The target was large ribosomal subunit protein bL21.

Target sequence: MYAIIKTGGKQIKVEEGQTVYIEKLAAEAGETVTFEDVLFVGGDNVKVGNPTVEGATVTAKVEKQGRAKKITVFRYKPKKNVHKKQGHRQPYTKVTIEKINA

Starting nanobody, numbered sequentially along the chain: QVQLQESGGGLVQAGGSLRLSCAASGNLSNVYSMGWYRQAPGKEREFVAGIDRYGTINYADSVKGRFTISRDNAKNTVYLQMNSLKPEDTAVYYCAVTLRISGYSGNYEKYWGQGTQVTVSS

Here is the predicted structure of the unmutated complex.
Amino acid sequence: MYAIIKTGGKQIKVEEGQTVYIEKLAAEAGETVTFEDVLFVGGDNVKVGNPTVEGATVTAKVEKQGRAKKITVFRYKPKKNVHKKQGHRQPYTKVTIEKINA
Amino acid sequence: QVQLQESGGGLVQAGGSLRLSCAASGNLSNVYSMGWYRQAPGKEREFVAGIDRYGTINYADSVKGRFTISRDNAKNTVYLQMNSLKPEDTAVYYCAVTLRISGYSGNYEKYWGQGTQVTVSS
Repeated sequence: MYAIIKTGGKQIKVEEGQTVYIEKLAAEAGETVTFEDVLFVGGDNVKVGNPTVEGATVTAKVEKQGRAKKITVFRYKPKKNVHKKQGHRQPYTKVTIEKINA
Repeated sequence: QVQLQESGGGLVQAGGSLRLSCAASGNLSNVYSMGWYRQAPGKEREFVAGIDRYGTINYADSVKGRFTISRDNAKNTVYLQMNSLKPEDTAVYYCAVTLRISGYSGNYEKYWGQGTQVTVSS
């Protein structure tokens, strides 16, 4: 059984026991969060949201708050020196999916 | 638009008990969860206990079995019963309320109280 949830403006496929990296939530490590925007439940008994599956939730434990490894963001502008670099580390929340309540 | 008032902190000897209260007021039409956090000097704020609108209760491992969160929906008040207190529990305790802002995008906003000091002496 799996679910598709919407969090941080993104749709993410999740399964129980899975660890996923999502857009940063205002939550602390060790905190349990409940995702309310379940768009789809797949497996033996398919449920399709309109736009969400009524009464469906996904619970997850926050493992940590972090930032992705540094990536180089090139801002192309017509200049003499095109090798200027801007470091960026995307904020994320690492969560472990505990239960899909369908 | 949400205001939080913590109370019940103080000085207590190790092994003692305290009960914290947090009364919420303002626009409470879309409360997602209420919880307790704490911050000791020189440390990061850490989660202690929370209760969401589905009745799901969650505790930090360090307080399980000693602390109990409860909620009085009629008074928009959340409580933290702290038993078997240890010097390591000394911190400023903060109440927080998380509101669901709206829309199916899952946006949430967290509001914090000013905190109440808990000091556990040996």

All structures and outcomes described here were predicted by computation, and none was measured.

The Y54E variant had far lower predicted affinity than the starting design, which served as the reference. In the binder's CDR2, Tyr54 had rested against target Thr34, Glu36 and Thr57 and hydrogen-bonded to Glu36. The variant could not be placed reliably on the target. Glutamate removed the aromatic surface and put a negative charge next to an acidic residue, and either change could have contributed.

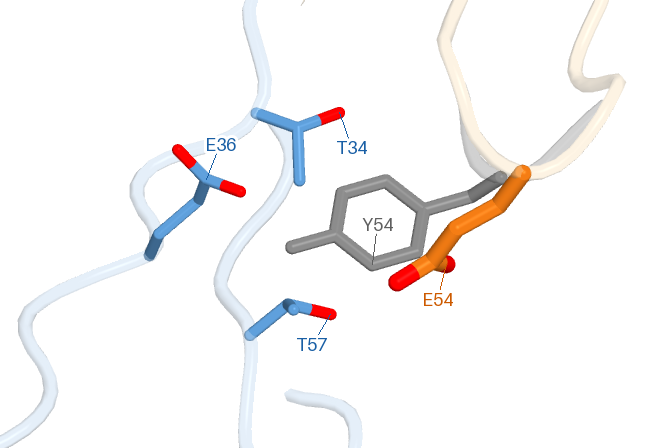
Y54E laid onto the earlier design's pose, with the old side chain in gray, the new one in orange, and target Thr34, Glu36 and Thr57 in blue. The close-ups each come from a single predicted structure, whose polar contacts are dashed; the text goes by what most predictions agree on, which may be fewer bonds.

The Y54D variant was predicted to lose much of the reference's affinity. It too lacked a dependable binding mode. Aspartate carries the same charge as glutamate on a shorter side chain, so it probably shared the same difficulties: no ring to cover target Thr34 and Thr57, and no hydrogen-bond donor for target Glu36.

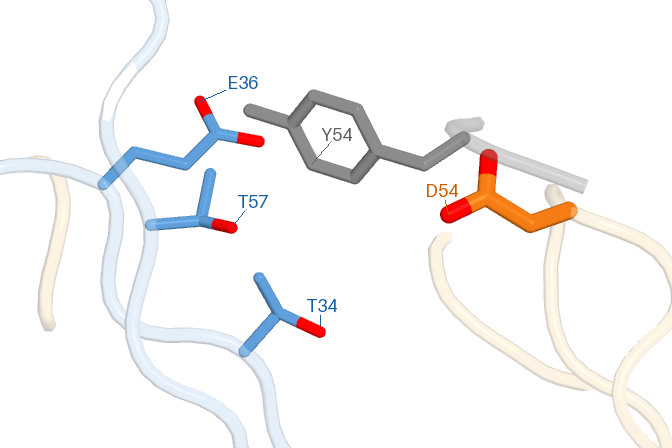
Y54D with target Thr34, Glu36 and Thr57.

With Y104R in place, predicted binding rose, and this variant became the reference. Tyr104 in the binder's CDR3 had lain against target Lys6, Leu39, Pro51 and Thr52, whereas Arg104 made no lasting contact with the target. The contacts therefore did not explain the gain. Longer-range attraction between arginine and the acidic binding site was one possibility.

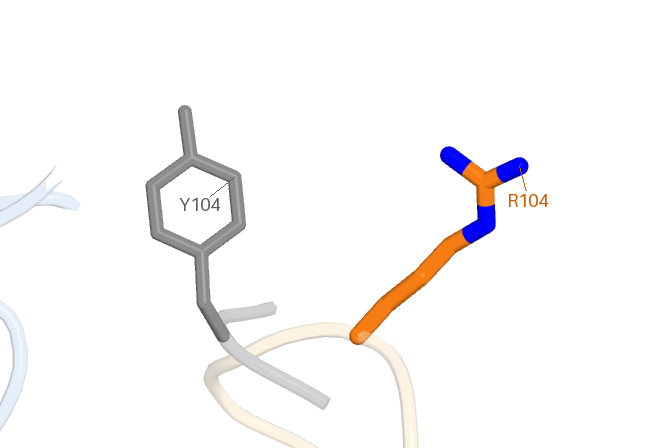
Y104R, with the old binder laid onto the new pose and no target residue near enough to draw.

Predicted affinity for D52H was severely compromised. Binder Asp52, in CDR2, had formed a hydrogen bond with target Thr34, and no trustworthy complex emerged with histidine. A compact carboxylate is a good acceptor for a threonine hydroxyl, and the bulkier ring may have been unable to reproduce that geometry.

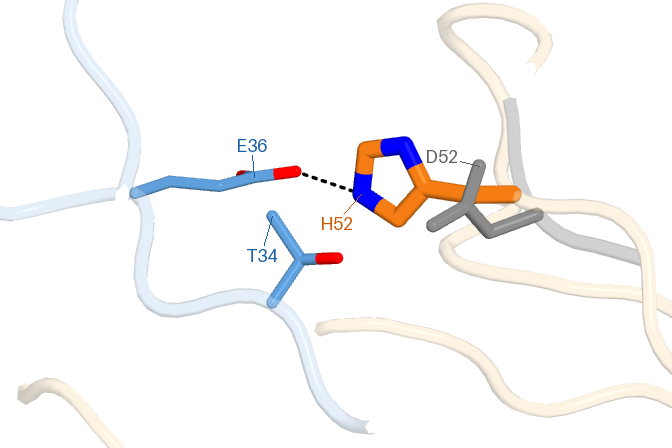
D52H with target Thr34 and Glu36.

N58Q on the binder sharply decreased modelled affinity relative to the reference. Asn58 in CDR2 had sat against target Thr32 and hydrogen-bonded to its backbone, while the variant's position on the target was uncertain. Glutamine keeps the amide but adds a methylene, which suggested that the reach of the side chain mattered along this target strand.

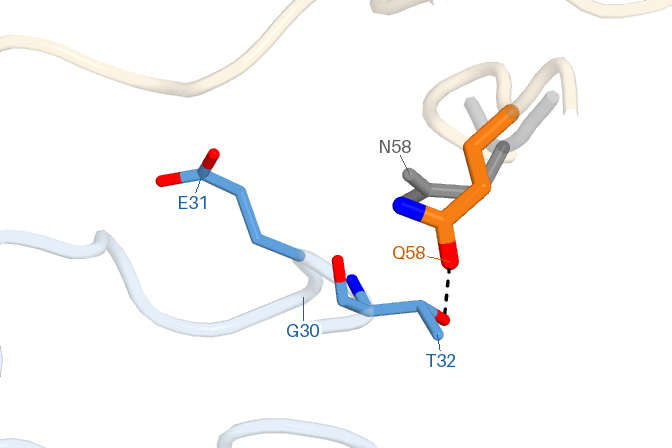
N58Q with target Gly30, Glu31 and Thr32.

The T56V+G106D variant was predicted to gain affinity and became the reference, with Y104R retained. In the binder's CDR2, Thr56 had only grazed target Thr32, and Val56 was similarly marginal, brushing target Thr32, Thr34 and Thr59. The change in CDR3 was more substantial. Gly106 had scarcely reached target Asp37, but Asp106 settled against target Thr7 and Gly8 and hydrogen-bonded to the Gly8 backbone. A carboxylate suits an exposed backbone amide, so this new hold on a target loop was a plausible source of the gain, although neither substitution was tried alone.

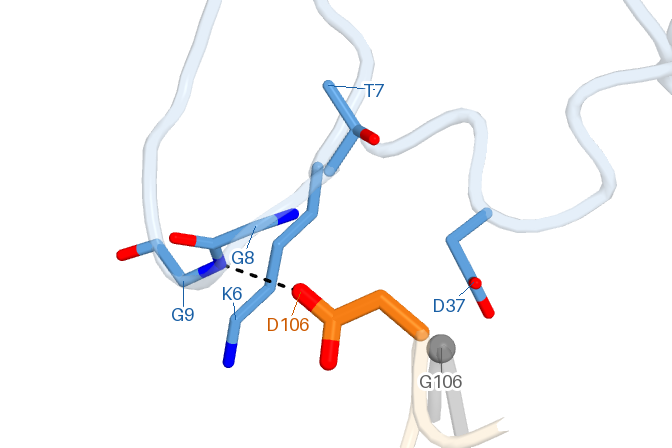
G106D with target Lys6, Thr7, Gly8, Gly9 and Asp37.

With Y108R in place, computed binding fell steeply. Binder Tyr108, in CDR3, had hydrogen-bonded to target Glu36. Arg108 formed a salt bridge with that residue and a hydrogen bond to the backbone of target Thr34, and binder Ser105 gained a hydrogen bond to target Asp37. Elsewhere, however, binder Tyr32 lost its packing against target Glu36, binder Arg53 lost its salt bridge to Glu36, and binder Arg100 lost its salt bridge to target Asp37. The new arginine appeared to compete for an acidic patch that already had partners, disrupting more than it supplied.

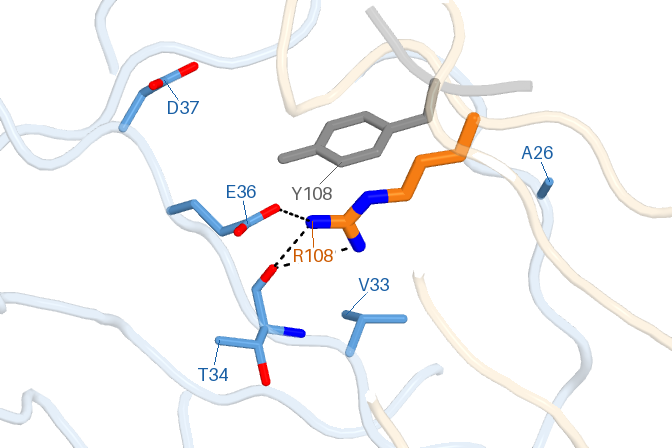
Y108R with target Ala26, Val33, Thr34, Glu36 and Asp37.

Expected affinity for D52R was heavily compromised. The substitution removed the binder carboxylate that had hydrogen-bonded to target Thr34, and the variant had no well-defined placement. As with histidine, a larger side chain probably fitted poorly here, even one whose charge complemented the site as a whole.

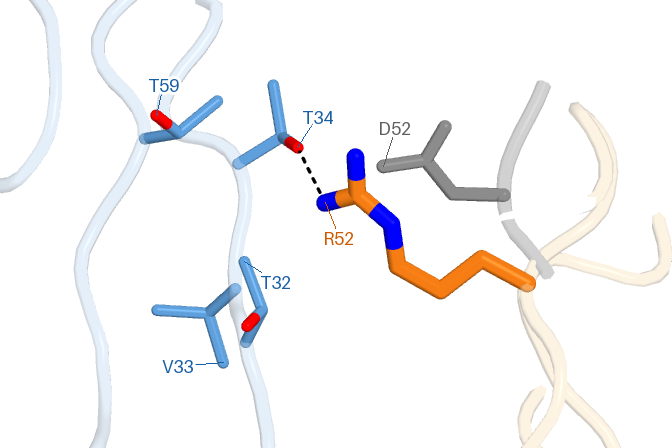
D52R with target Thr32, Val33, Thr34 and Thr59.

R53K+N58G, both in the binder's CDR2, greatly decreased predicted affinity. In the reference, Arg53 formed a salt bridge with target Glu36. Asn58 by now hydrogen-bonded to the backbones of target Gly30 and Thr32 and to the Thr32 side chain, while lying against Glu31 and Thr32. The variant gave no reliable complex. Lysine kept the charge but had less reach and hydrogen-bonding capacity, and glycine removed the amide altogether. The loss could not be assigned to either alone.

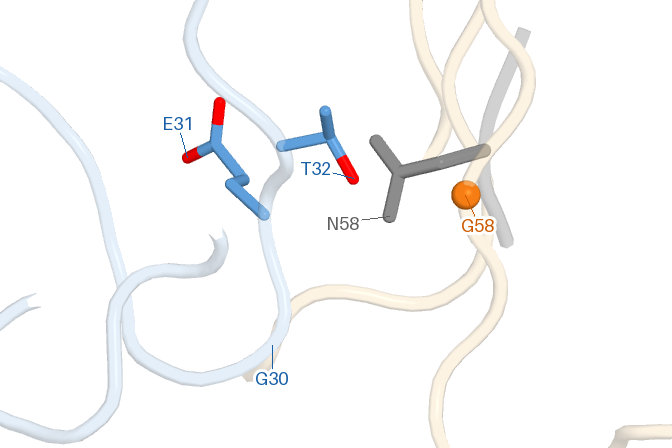
N58G with target Gly30, Glu31 and Thr32.

The N107K+E109Y variant was predicted to lose a great deal of affinity, and its binding mode was unresolved. Neither Asn107 nor Glu109 in the binder's CDR3 had touched the target consistently, so the contacts offered no explanation. The substitutions may have altered the shape of the loop that presented binder Asp106, Tyr108 and Lys110.

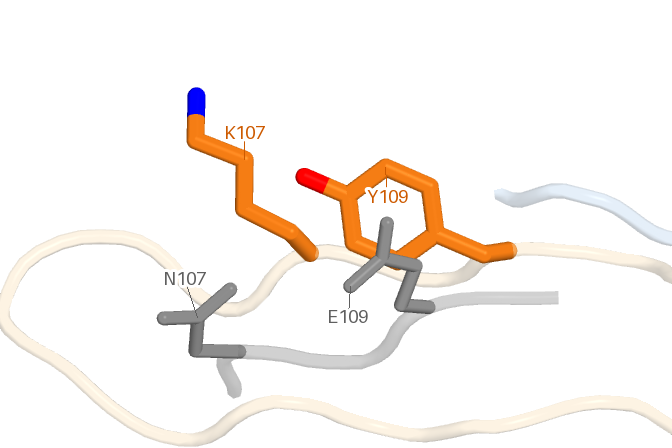
N107K+E109Y, with no target residue close enough to be shown.

With Y32A in place, modelled binding dropped far below that of the reference. Tyr32 in the binder's CDR1 had packed against target Thr34 and Glu36 and hydrogen-bonded to the Thr34 backbone. Alanine could supply neither the ring nor the hydroxyl, a likely reason that the variant found no convincing position on the target.

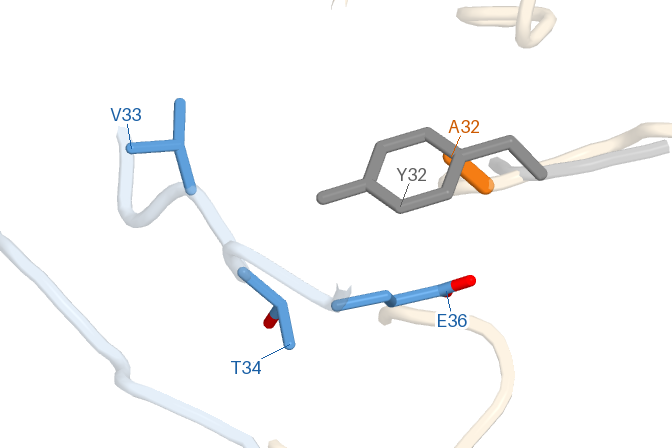
Y32A with target Val33, Thr34 and Glu36.

Computed affinity for Y32N+D106H was badly compromised, and no dependable arrangement of the complex emerged. Asparagine, though polar, was probably too short to replace binder Tyr32 against target Thr34 and Glu36. Histidine replaced binder Asp106, which had engaged the target loop at Thr7 and Gly8. Because both positions had bonded to the target backbone, either substitution could have been responsible.

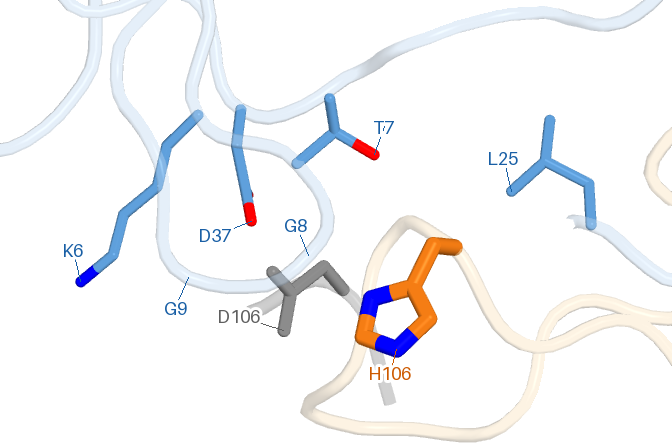
D106H with target Lys6, Thr7, Gly8, Gly9, Leu25 and Asp37.

R53S+D106E on the binder left predicted affinity far below that of the reference, with the variant's contacts uncertain. Serine could not reproduce the salt bridge from binder Arg53 to target Glu36. Glutamate kept the charge of binder Asp106, but its extra length may have misaligned the carboxylate with the backbone of target Gly8. These effects were not separated.

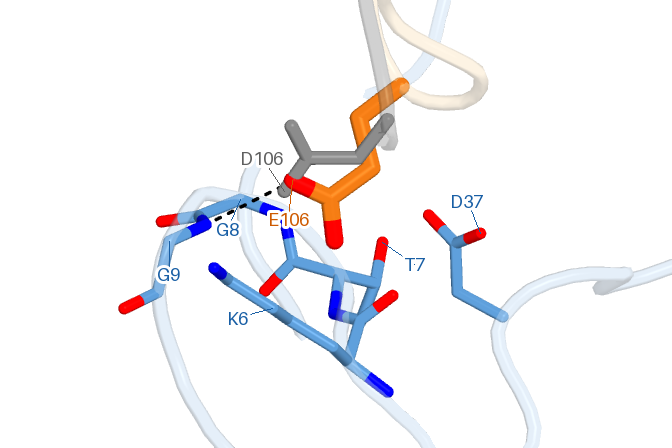
D106E with target Lys6, Thr7, Gly8, Gly9 and Asp37.

The D52N+Y54W variant was expected to lose affinity by a wide margin and could not be positioned with confidence. Both CDR2 substitutions were chemically conservative. Asparagine kept the size of binder Asp52, the partner of target Thr34, but removed its charge. Tryptophan kept an aromatic surface at binder position 54, but was larger and lacked the hydroxyl suited to target Glu36. The result suggested that family resemblance was not enough at one or both positions.

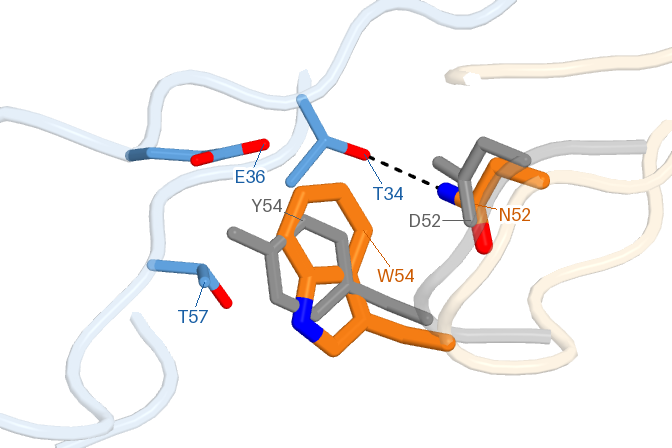
D52N+Y54W with target Thr34, Glu36 and Thr57.

With Y54R+Y108E in place, predicted binding fell sharply. Binder Arg54 formed a salt bridge with target Glu36 and lay against Glu36 and Thr57, but lacked the tyrosine's contact with target Thr34. Binder Glu108 gave up the hydrogen bond to Glu36 and instead met target Ala26, bonding to its backbone. Binder Arg100 gained a hydrogen bond to the target Thr34 backbone but lost its salt bridge to target Asp37. That bridge had also disappeared with Y108R, suggesting that another arginine at Glu36 unsettled the existing network, although here Y108E could equally have contributed.

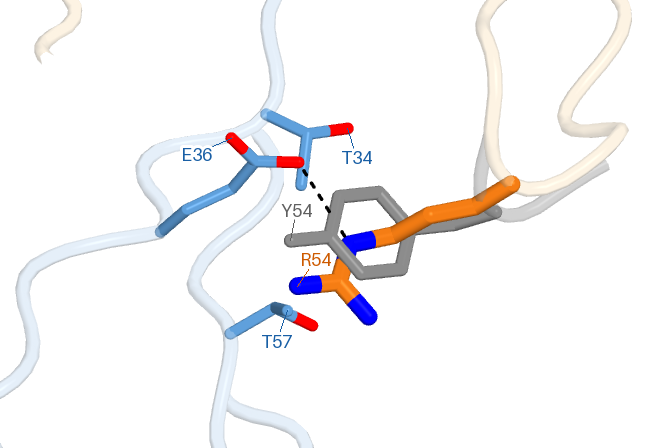
Y54R with target Thr34, Glu36 and Thr57.

Modelled affinity for Y32F was severely compromised. Binder Phe32 still rested against target Thr34 and Glu36, but the hydrogen bond to the Thr34 backbone was gone. Since phenylalanine differs from tyrosine only by the hydroxyl, this pointed to that bond as an important part of what Tyr32 provided, consistent with the alanine and asparagine variants.

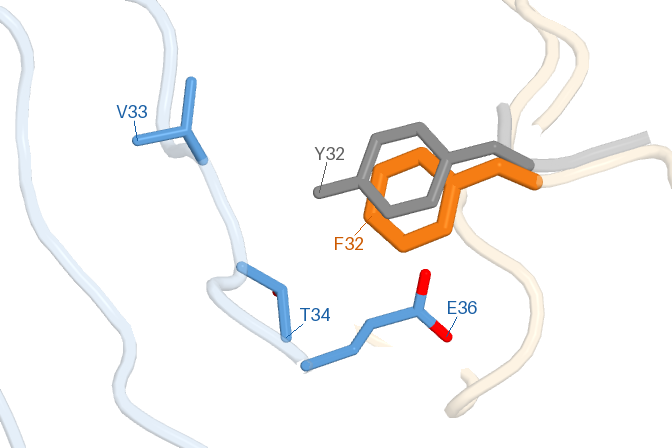
Y32F with target Val33, Thr34 and Glu36.

The best design overall carried T56V+Y104R+G106D. Its predicted binding was far better than that of the starting nanobody, and its interface was modelled with moderate confidence.

Final sequence: QVQLQESGGGLVQAGGSLRLSCAASGNLSNVYSMGWYRQAPGKEREFVAGIDRYGVINYADSVKGRFTISRDNAKNTVYLQMNSLKPEDTAVYYCAVTLRISGRSDNYEKYWGQGTQVTVSS

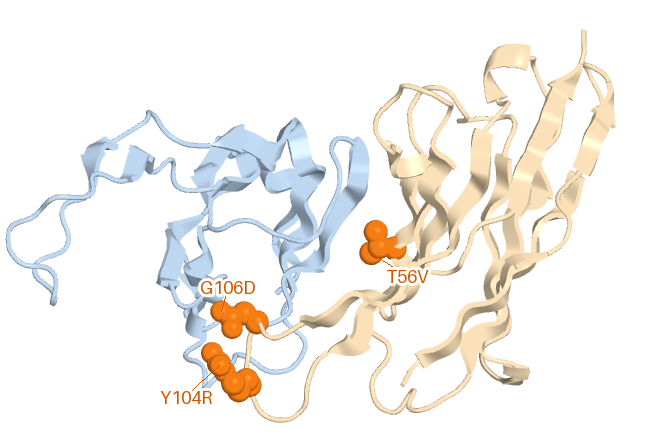
The whole final complex, with the target in pale blue, the binder in pale orange and the side chains that differ from the start as orange spheres.

The predictions favored a binder that met the target stretch from Gly30 to Asp37 with precisely placed hydrogen-bonding groups. On the binder, this meant a hydroxyl-bearing ring at Tyr32 and a short carboxylate at Asp52 for target Thr34, a short amide at Asn58 for target Gly30 and Thr32, and Tyr54 and Tyr108 for target Glu36. Binder Arg53 and Arg100 supplied positive charge to the target's Glu36 and Asp37 patch. Binder framework residues Tyr37, Arg45 and Phe47 covered target Glu28, Gly30 and Glu31, and binder Lys110 bonded to the target Ala26 backbone, but these positions, like Arg100, were never varied.

The favored changes lay around this core: arginine at binder position 104, and valine at 56 together with an aspartate at 106 that reached the target's Thr7 and Gly8 loop. The predictions argued against acidic residues at binder position 54, bulky ones at 52, a longer amide at 58, loss of the hydroxyl at 32, the N107K+E109Y pair, and trading tyrosines for additional arginines around target Glu36.